# Designing a minibinder against a DUF7662 domain-containing protein

The target is a bacterial DUF7662 domain-containing protein.

Target sequence: MESITIELSDNELEQLDEEFPEGQSSGVIGKRAERIVEIYLRQEYPGCEVTRLAAGADLSVRVPGGEEFLVEVKGAASSRIEWGQLKVSSQSSYNSLSEEGTPIYRVCSVFDANPRLYVLRFGEDFRLEAEPRWAVKPEKSELVELDEAYGEPGPATKRVRTSKYAALRDFLERQTSADVTIRFDQFPELVGIDLPRSAFEYQAYWANQKDTINRPWAKAWREAGFAVRQFKLGQDGWVQFRRE

Starting binder sequence: SNLAGYDWDSNPVYREFDAKMSALGAAYEAELARLEAEGDDDGIDRLDARFDRESNPLFDELEARLRAEQ

Predicted complex (target, then binder):
Amino acid sequence: MESITIELSDNELEQLDEEFPEGQSSGVIGKRAERIVEIYLRQEYPGCEVTRLAAGADLSVRVPGGEEFLVEVKGAASSRIEWGQLKVSSQSSYNSLSEEGTPIYRVCSVFDANPRLYVLRFGEDFRLEAEPRWAVKPEKSELVELDEAYGEPGPATKRVRTSKYAALRDFLERQTSADVTIRFDQFPELVGIDLPRSAFEYQAYWANQKDTINRPWAKAWREAGFAVRQFKLGQDGWVQFRRE
Amino acid sequence: SNLAGYDWDSNPVYREFDAKMSALGAAYEAELARLEAEGDDDGIDRLDARFDRESNPLFDELEARLRAEQ
Repeated sequence: MESITIELSDNELEQLDEEFPEGQSSGVIGKRAERIVEIYLRQEYPGCEVTRLAAGADLSVRVPGGEEFLVEVKGAASSRIEWGQLKVSSQSSYNSLSEEGTPIYRVCSVFDANPRLYVLRFGEDFRLEAEPRWAVKPEKSELVELDEAYGEPGPATKRVRTSKYAALRDFLERQTSADVTIRFDQFPELVGIDLPRSAFEYQAYWANQKDTINRPWAKAWREAGFAVRQFKLGQDGWVQFRRE
Repeated sequence: SNLAGYDWDSNPVYREFDAKMSALGAAYEAELARLEAEGDDDGIDRLDARFDRESNPLFDELEARLRAEQ
């Protein structure tokens, strides 16, 4: 794992503090980190062209007379990497990191005069794992306007969690109808899970097993007292469960 | 729409898939029980993600083989 201390001039630090002051939202940390990476890249590759991208990676770098490469930027106020804060939110970013070998430039101590850059590479320094998450959303728009000037620590108390397939079982157990039809796009909101690609694409995903149930999704609906009656595959797909 | 009454067990390609999927599911259930006993919520989230990732190629293989056997 490569690490580099970036030396900022007094003028560079002053400009960063003016445009991206400490005590702002996480969006400011990200923008400050991108500016710091640009400063570093210009130190390392004099005359390089740095272009901000809309998708895939954050920056494109063109070295004069040389190669062109991509960079993903992740900033932190902490002096440590803080692995648990590193998230990838889009398929294009996933593909860039895992398939194209785009490095993560992790900029730590982003508000210091000498930030630390870690260069992280897929398969060497990190792996990517899918993590479905639930967001708490306000019922009223005025709650969305809350200003978070500082990062929040994790919850003070641990909660007992079960697998996502227990969520499907629990949802079906709460139903009173003999037939329950759920559109695939309703699963996150109504059931609390994201269906895998296989659920959209393959009939065999929805097969009812007869004697031994070693598929946790099928075990979930059977334990709730249901079987799959019919379904439609695809992005506009749905499944109908019938109480046995 | 598709009815869920198709007799998959009569297809030997499906039976091979079912054996592989059942082995994966058994390993999942064993690890889930351990993580639940330990209260390892992050471990359960990772196990769920890993299971989806590992099962996808089995479905891909099944579909490709069913197409080739047609």

All structures here are computed, as is every verdict on whether a mutation strengthens, weakens or preserves binding; nothing is measured.

## D18S+N56D

Q: Would swapping the starting design for D18S+N56D improve predicted binding?

A: Yes, an improvement. On the binder's second helix, D56 keeps the asparagine's hydrogen bond to target S198, adds one to that residue's backbone, and forms a salt bridge with target R197. On the first helix, S18 trades a salt bridge with target R215 for hydrogen bonds. The acid beside R197 plausibly helps, though neither mutation is tested alone. This variant becomes the incumbent, the design to beat.

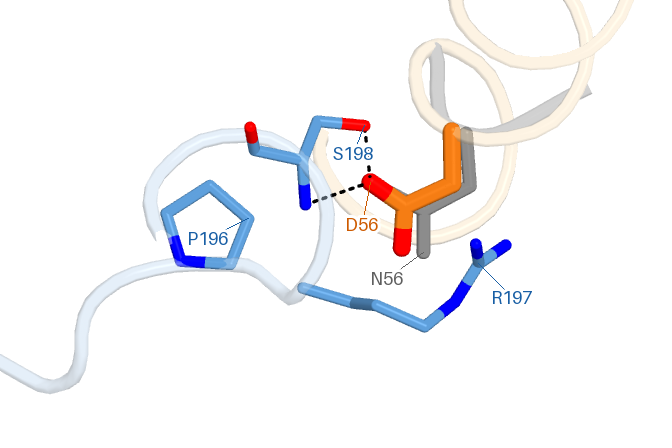
N56D beside target P196, R197 and S198, with the old side chain gray, the new one orange and target residues blue. Dashes in these pictures mark polar contacts in a single prediction; the discussion ignores those that don't recur across predictions.

## W8S+D56H

Q: How does W8S+D56H alter the predicted interaction with the target?

A: It is greatly diminished. In the binder's opening loop, W8 rests against target Q203, A204 and A207; serine gives up that surface for a hydrogen bond to target D211. H56 still makes hydrogen bonds, but the salt bridges from binder positions 56 and 60 to target R197 vanish. Lost packing and lost charge pairing probably both cost something. The incumbent stays.

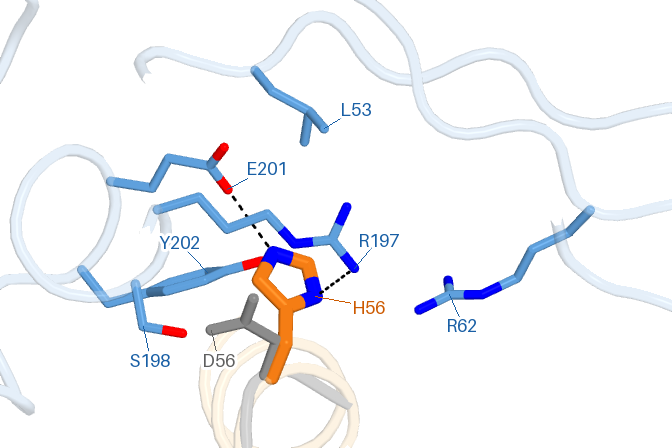
D56H near target R197, S198, E201 and Y202, with the old binder laid onto the new pose.

## Y28F+E36D

Q: Claim: Y28F+E36D is predicted to bind better than the incumbent. Agree or disagree?

A: Disagree; it is predicted to bind worse. Both mutations lie on the first helix. F28 sits against target Y165 and P216 just as the tyrosine does, while D36 grazes target R161 and T162 where the glutamate has no lasting partner. Binder S18 loses its backbone hydrogen bond to target R215, but the local contacts offer little explanation. Neither mutation is kept.

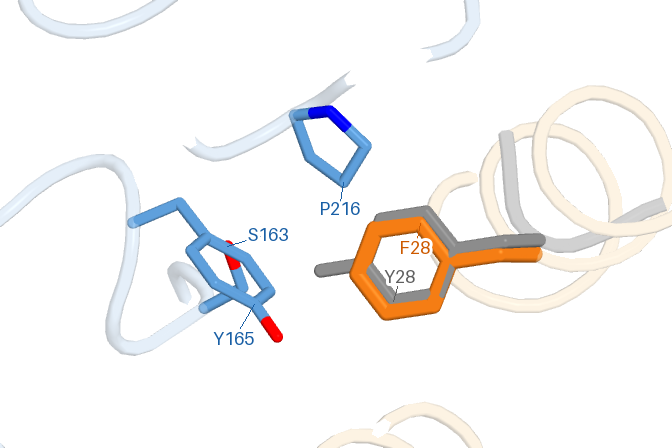
Y28F with target S163, Y165 and P216.

## D52G+F59Y

Q: Should D52G+F59Y be considered a predicted downgrade from the incumbent?

A: Yes, a downgrade. On the second helix, D52 forms a salt bridge with target K164, hydrogen-bonds to Y165 and touches P196; glycine does none of this and also tends to destabilize helices. Y59 keeps the phenylalanine's contacts with target S198, Y202, A204 and Y205 but loses W217, perhaps because its hydroxyl fits poorly. Both are dropped.

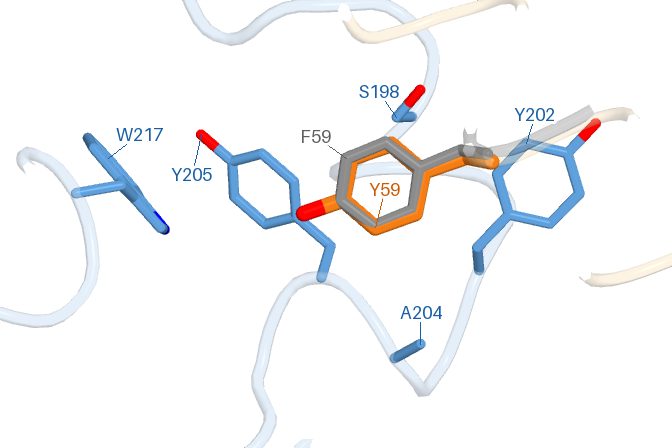
F59Y among target S198, Y202, A204, Y205 and W217.

## N2F+S18L

Q: Would replacing the incumbent with N2F+S18L improve the modelled binding?

A: No, it is a lateral change. Near the binder's N-terminus, F2 keeps the asparagine's contacts with target F231 and extends to Q203 and L233. L18 leans on target R215 but gives up the serine's hydrogen bonds. A gain and a loss may cancel, or both may matter little. The incumbent remains.

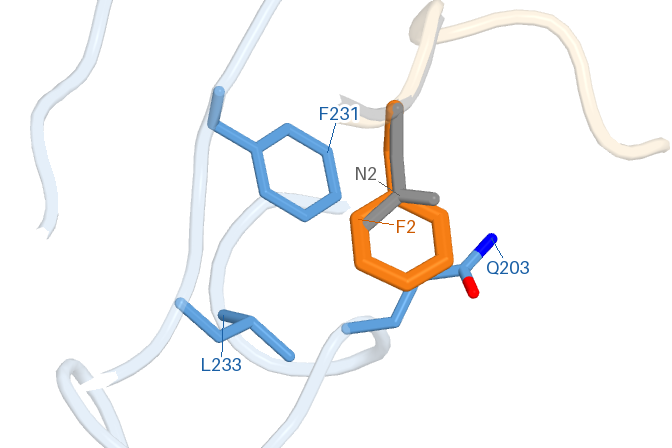
N2F with target Q203, F231 and L233.

## L62F+E63L

Q: What does L62F+E63L do to the computed interaction?

A: It weakens it. Late in the second helix, position 62 only brushes target A204 with either side chain, and L63 lies against target Y202 as the glutamate does. The new side chains find no new partners, while binder W8 loses its packing on target A204 and A207, a possible source of the setback. The variant is set aside.

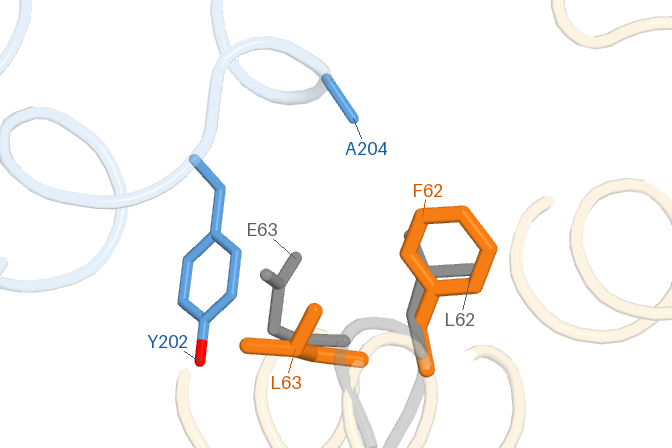
L62F+E63L beside target Y202 and A204, with the old binder laid onto the new pose.

## S22A+A26P

Q: Claim: S22A+A26P should outperform the incumbent in predicted binding. Agree or disagree?

A: Disagree; the prediction is worse. Alanine removes the hydroxyl that binder S22 uses to hydrogen-bond with target R215, and binder S18 and M21 also lose contacts with that arginine. Position 26 still only skims target N214, but proline lacks a backbone NH and may distort the first helix. Neither goes forward.

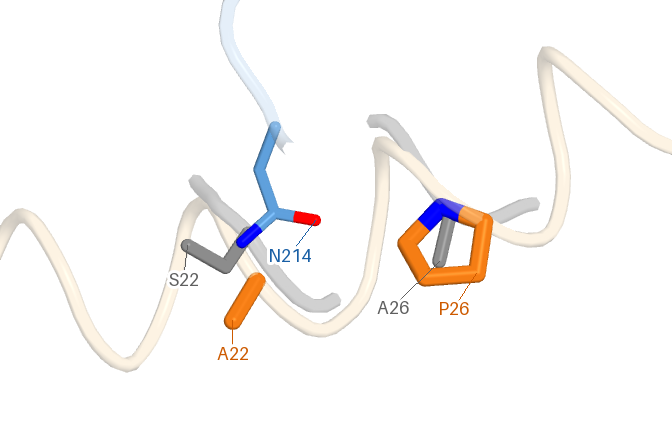
S22A+A26P near target N214, with the old binder laid onto the new pose.

## A4Y+S22T

Q: Is A4Y+S22T expected to be a downgrade from the incumbent?

A: Yes, it is. Binder A4 nestles against target V228 and F231, with a backbone hydrogen bond to R229 in a target strand. Tyrosine only lies against R229, suggesting that it is too large to let the loop sit as before. T22 retains a hydroxyl yet loses the hydrogen bond to target R215. The incumbent holds.

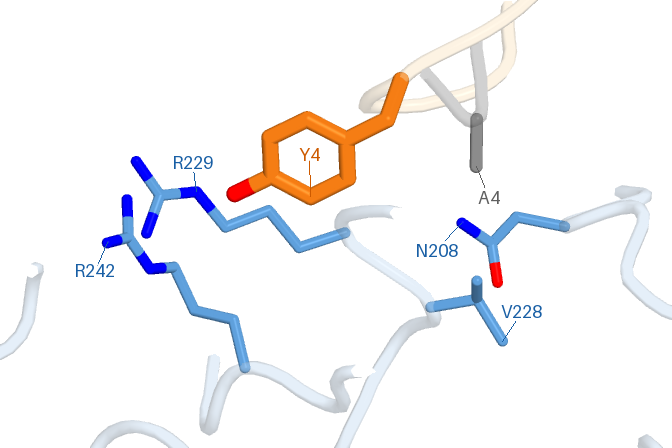
A4Y near target N208, V228, R229 and R242, with the old binder laid onto the new pose.

## S22D+S55G

Q: Would trading the incumbent for S22D+S55G improve our predicted hold on the target?

A: Yes, an improvement. D22 turns the hydrogen bond with target R215 into a salt bridge and also presses against N214. Position 55, on the second helix, has no persistent target contact as serine or glycine. Charge pairing is the likelier explanation, and fits the setbacks with alanine and threonine at 22, though the glycine could act indirectly. Both mutations enter the new incumbent.

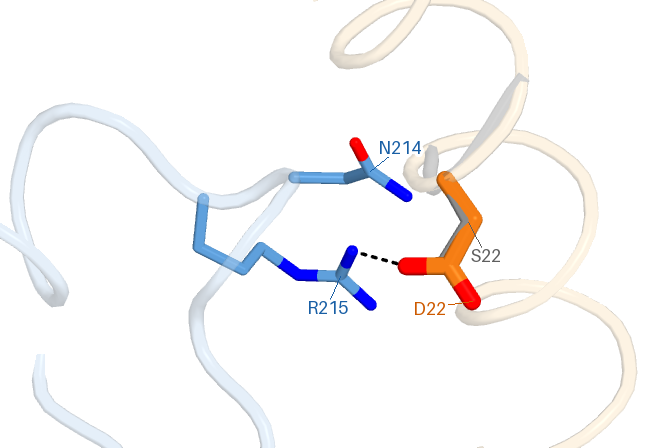
S22D with target N214 and R215, with the old binder laid onto the new pose.

## G25A+D60E

Q: How does G25A+D60E change the modelled interaction?

A: It is diminished, and the binder shifts on the target. A25, on the first helix, makes only glancing contact with target N214, R215 and P216. The longer E60 keeps the salt bridge to target R197 but loses the aspartate's hydrogen bond and packing with Y202. Binder D56 also loses its bond to the backbone of target S198. Charge alone seems insufficient here, and the incumbent stays.

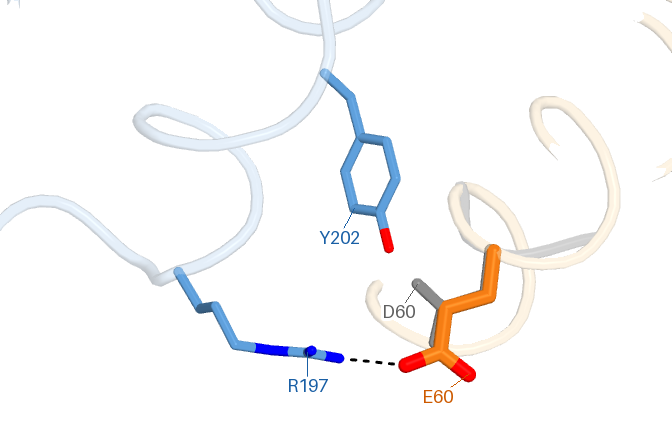
D60E beside target R197 and Y202, with the old binder laid onto the new pose.

## A19R+G25V

Q: Claim: A19R+G25V is a better predicted binder than the incumbent. Agree or disagree?

A: Disagree; it is predicted to be about equal. First-helix position 19 has no regular target partner before or after. V25 fits against target N214 and P216, where glycine hardly makes contact. However, the pose moves, breaking binder E29's salt bridge to target K219 and binder A4's backbone bond to R229, which may offset the added packing. Neither mutation is adopted.

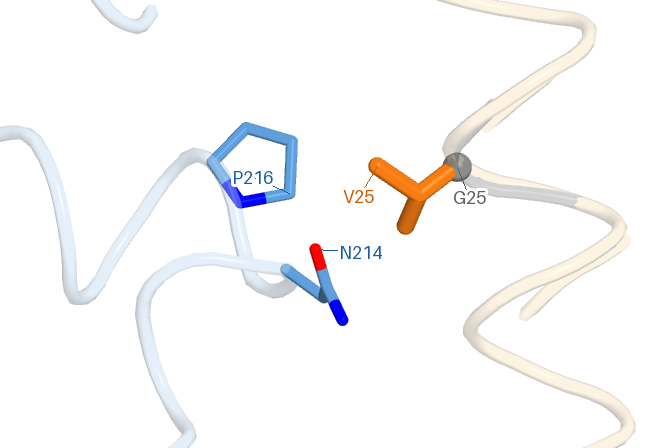
G25V against target N214 and P216, with the old binder laid onto the new pose.

## D9Y+S18E

Q: Do the predictions make D9Y+S18E a downgrade from the incumbent?

A: Yes, a large one. In the binder's opening loop, Y9 hydrogen-bonds to target Q209, which the aspartate scarcely reaches. E18 gains a salt bridge to target R215, while binder D22 loses its packing on N214. These contacts do not explain so large a drop. Repulsion between E18 and D22, a helical turn apart, is one possibility. Both mutations are discarded.

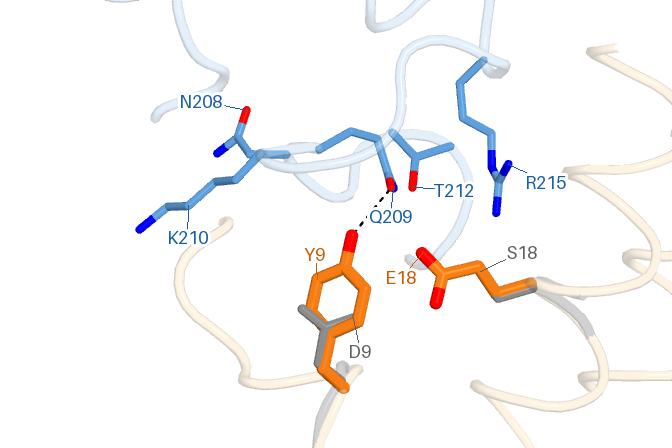
D9Y+S18E near target N208, Q209, K210, T212 and R215, with the old binder laid onto the new pose.

## L3D+D52M

Q: Would exchanging the incumbent for L3D+D52M improve computed binding?

A: No, a setback. Binder L3 lies against target Q230, whereas aspartate only grazes R229. M52 keeps contact with target P196 but cannot supply the salt bridge to K164, and the hydrogen bond to Y165 goes too. As with glycine, losing these polar contacts is a plausible cost, though the loop mutation may contribute. The incumbent is unchanged.

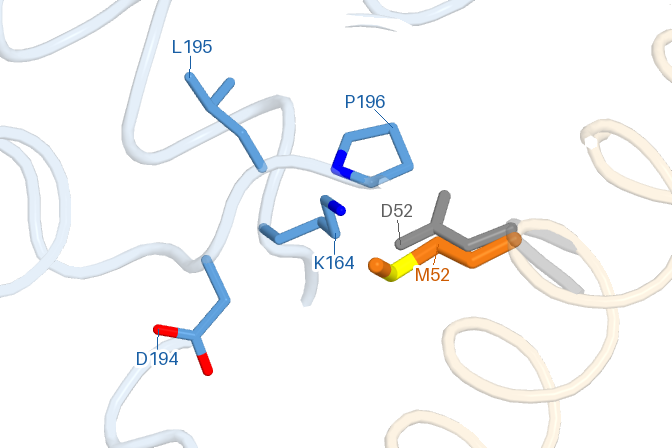
D52M near target K164, D194, L195 and P196, with the old binder laid onto the new pose.

## G5N+A23V

Q: What effect does G5N+A23V have on the predicted interaction?

A: It is enhanced. N5 hydrogen-bonds to target N208, where glycine has no stable contact. The binder's loop rearranges: A4 gains a backbone bond to N208 and L3 meets target Q203, while N2 leaves F231. First-helix position 23 stays clear of the target, although binder A26 gains a backbone bond to target N214. The new loop anchoring probably helps, but valine's share is unknown. Both are carried into the new incumbent.

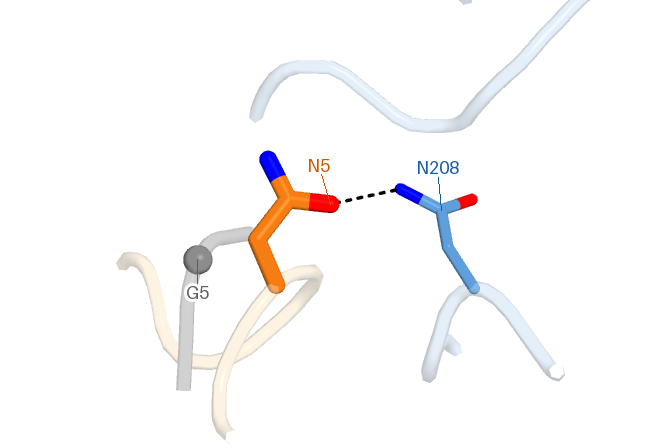
G5N beside target N208.

## G25V+D52E

Q: Claim: G25V+D52E is expected to bind better than the incumbent. Agree or disagree?

A: Disagree; it is expected to bind worse. V25 again meets target N214 and P216, and E52 preserves the aspartate's contacts with K164, Y165 and P196. Yet the pose shifts, costing the hydrogen bonds from binder A26 to target N214 and from binder D56 to the S198 backbone. G25V is neutral alongside A19R, so the longer acid is a suspect, but the incumbent has changed since. Neither is retained.

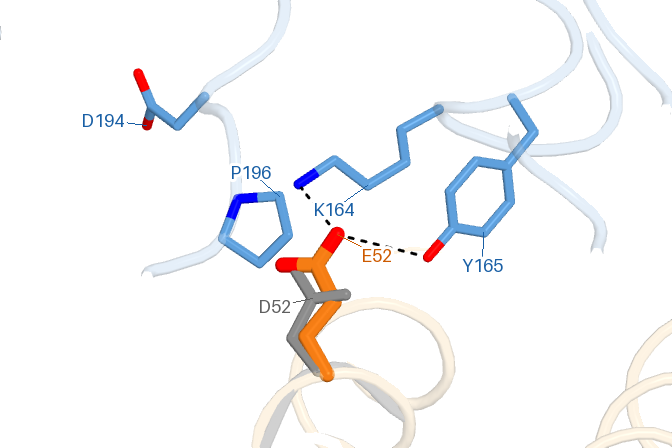
D52E with target K164, Y165, D194 and P196, with the old binder laid onto the new pose.

## A4L+D60N

Q: Should we count A4L+D60N as a predicted downgrade?

A: Yes, a downgrade. L4 spreads across target V228, R229 and F231, but the hydrogen bonds from binder positions 4 and 5 to target N208 disappear. N60 keeps the contacts with target Y202 and avoids the like charge of E201, but forfeits the salt bridge to R197. Either loss could be responsible. The incumbent stands.

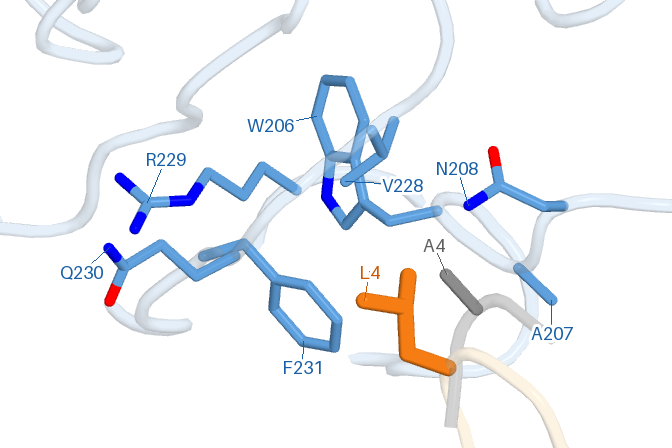
A4L near target N208, V228, R229 and F231, with the old binder laid onto the new pose.

## A4I+F59L

Q: Would swapping the incumbent for A4I+F59L improve predicted binding?

A: No, a large setback, with a shifted pose. I4 contacts target R229, Q230 and F231, and the loop again loses its bonds to N208. L59 keeps target S198 and Y202 but no longer reaches A204, Y205 or W217. Leucine probably underfills the site that the phenyl ring occupies, compounding the loop's losses. The variant is rejected.

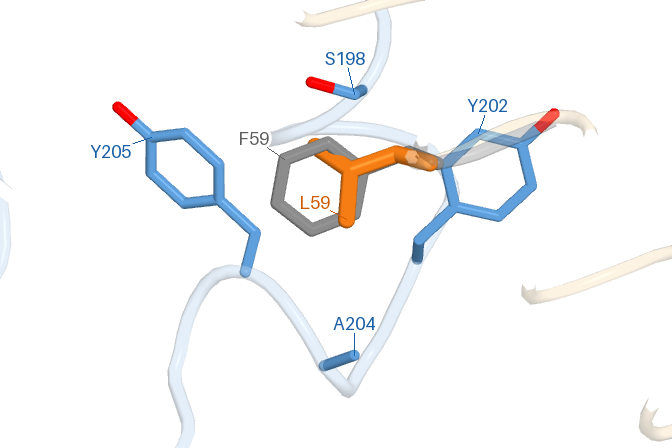
F59L among target S198, Y202, A204 and Y205, with the old binder laid onto the new pose.

## The final design

The best design carries G5N+D18S+S22D+A23V+S55G+N56D. It is predicted to bind far better than the start, with a confidently modelled interface.

Final binder sequence: SNLANYDWDSNPVYREFSAKMDVLGAAYEAELARLEAEGDDDGIDRLDARFDREGDPLFDELEARLRAEQ

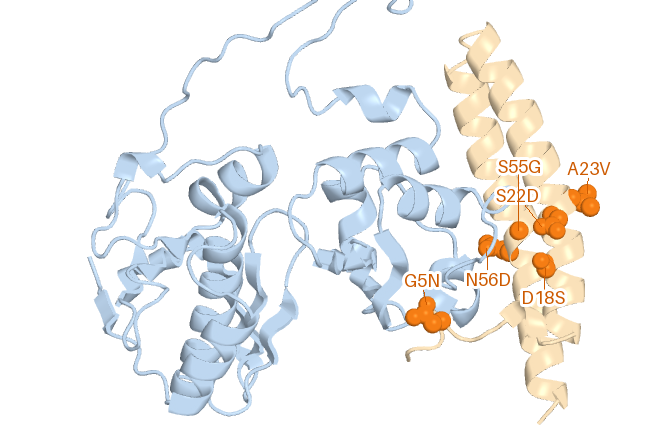
The final complex, with the target pale blue, the binder pale orange and side chains that differ from the start as orange spheres.

## What this target wants from a binder

Since mutations are tested in pairs, single-position preferences remain inferences. The predictions favor aspartates facing the target's basic residues: binder D22 at R215, D52 at K164, and D56 and D60 at R197. Length seems to matter along with charge, as the variants with glutamate at 52 or 60 fare worse.

They also favor aromatic packing, with binder F59 against target Y202, A204, Y205 and W217, and binder W8 against A204 and A207. Binder Y28 and F51 cover target Y165 and P216, although F51 is never varied. In the binder's opening loop, a small A4 and a polar N5 allow hydrogen bonds to target N208.

The predictions argue against bulk at binder position 4, replacing F59 or W8, removing the interface aspartates, proline in the first helix, and probably a glutamate at 18 beside D22. Enlarging G25 accompanies a shifted pose each time and brings no predicted gain.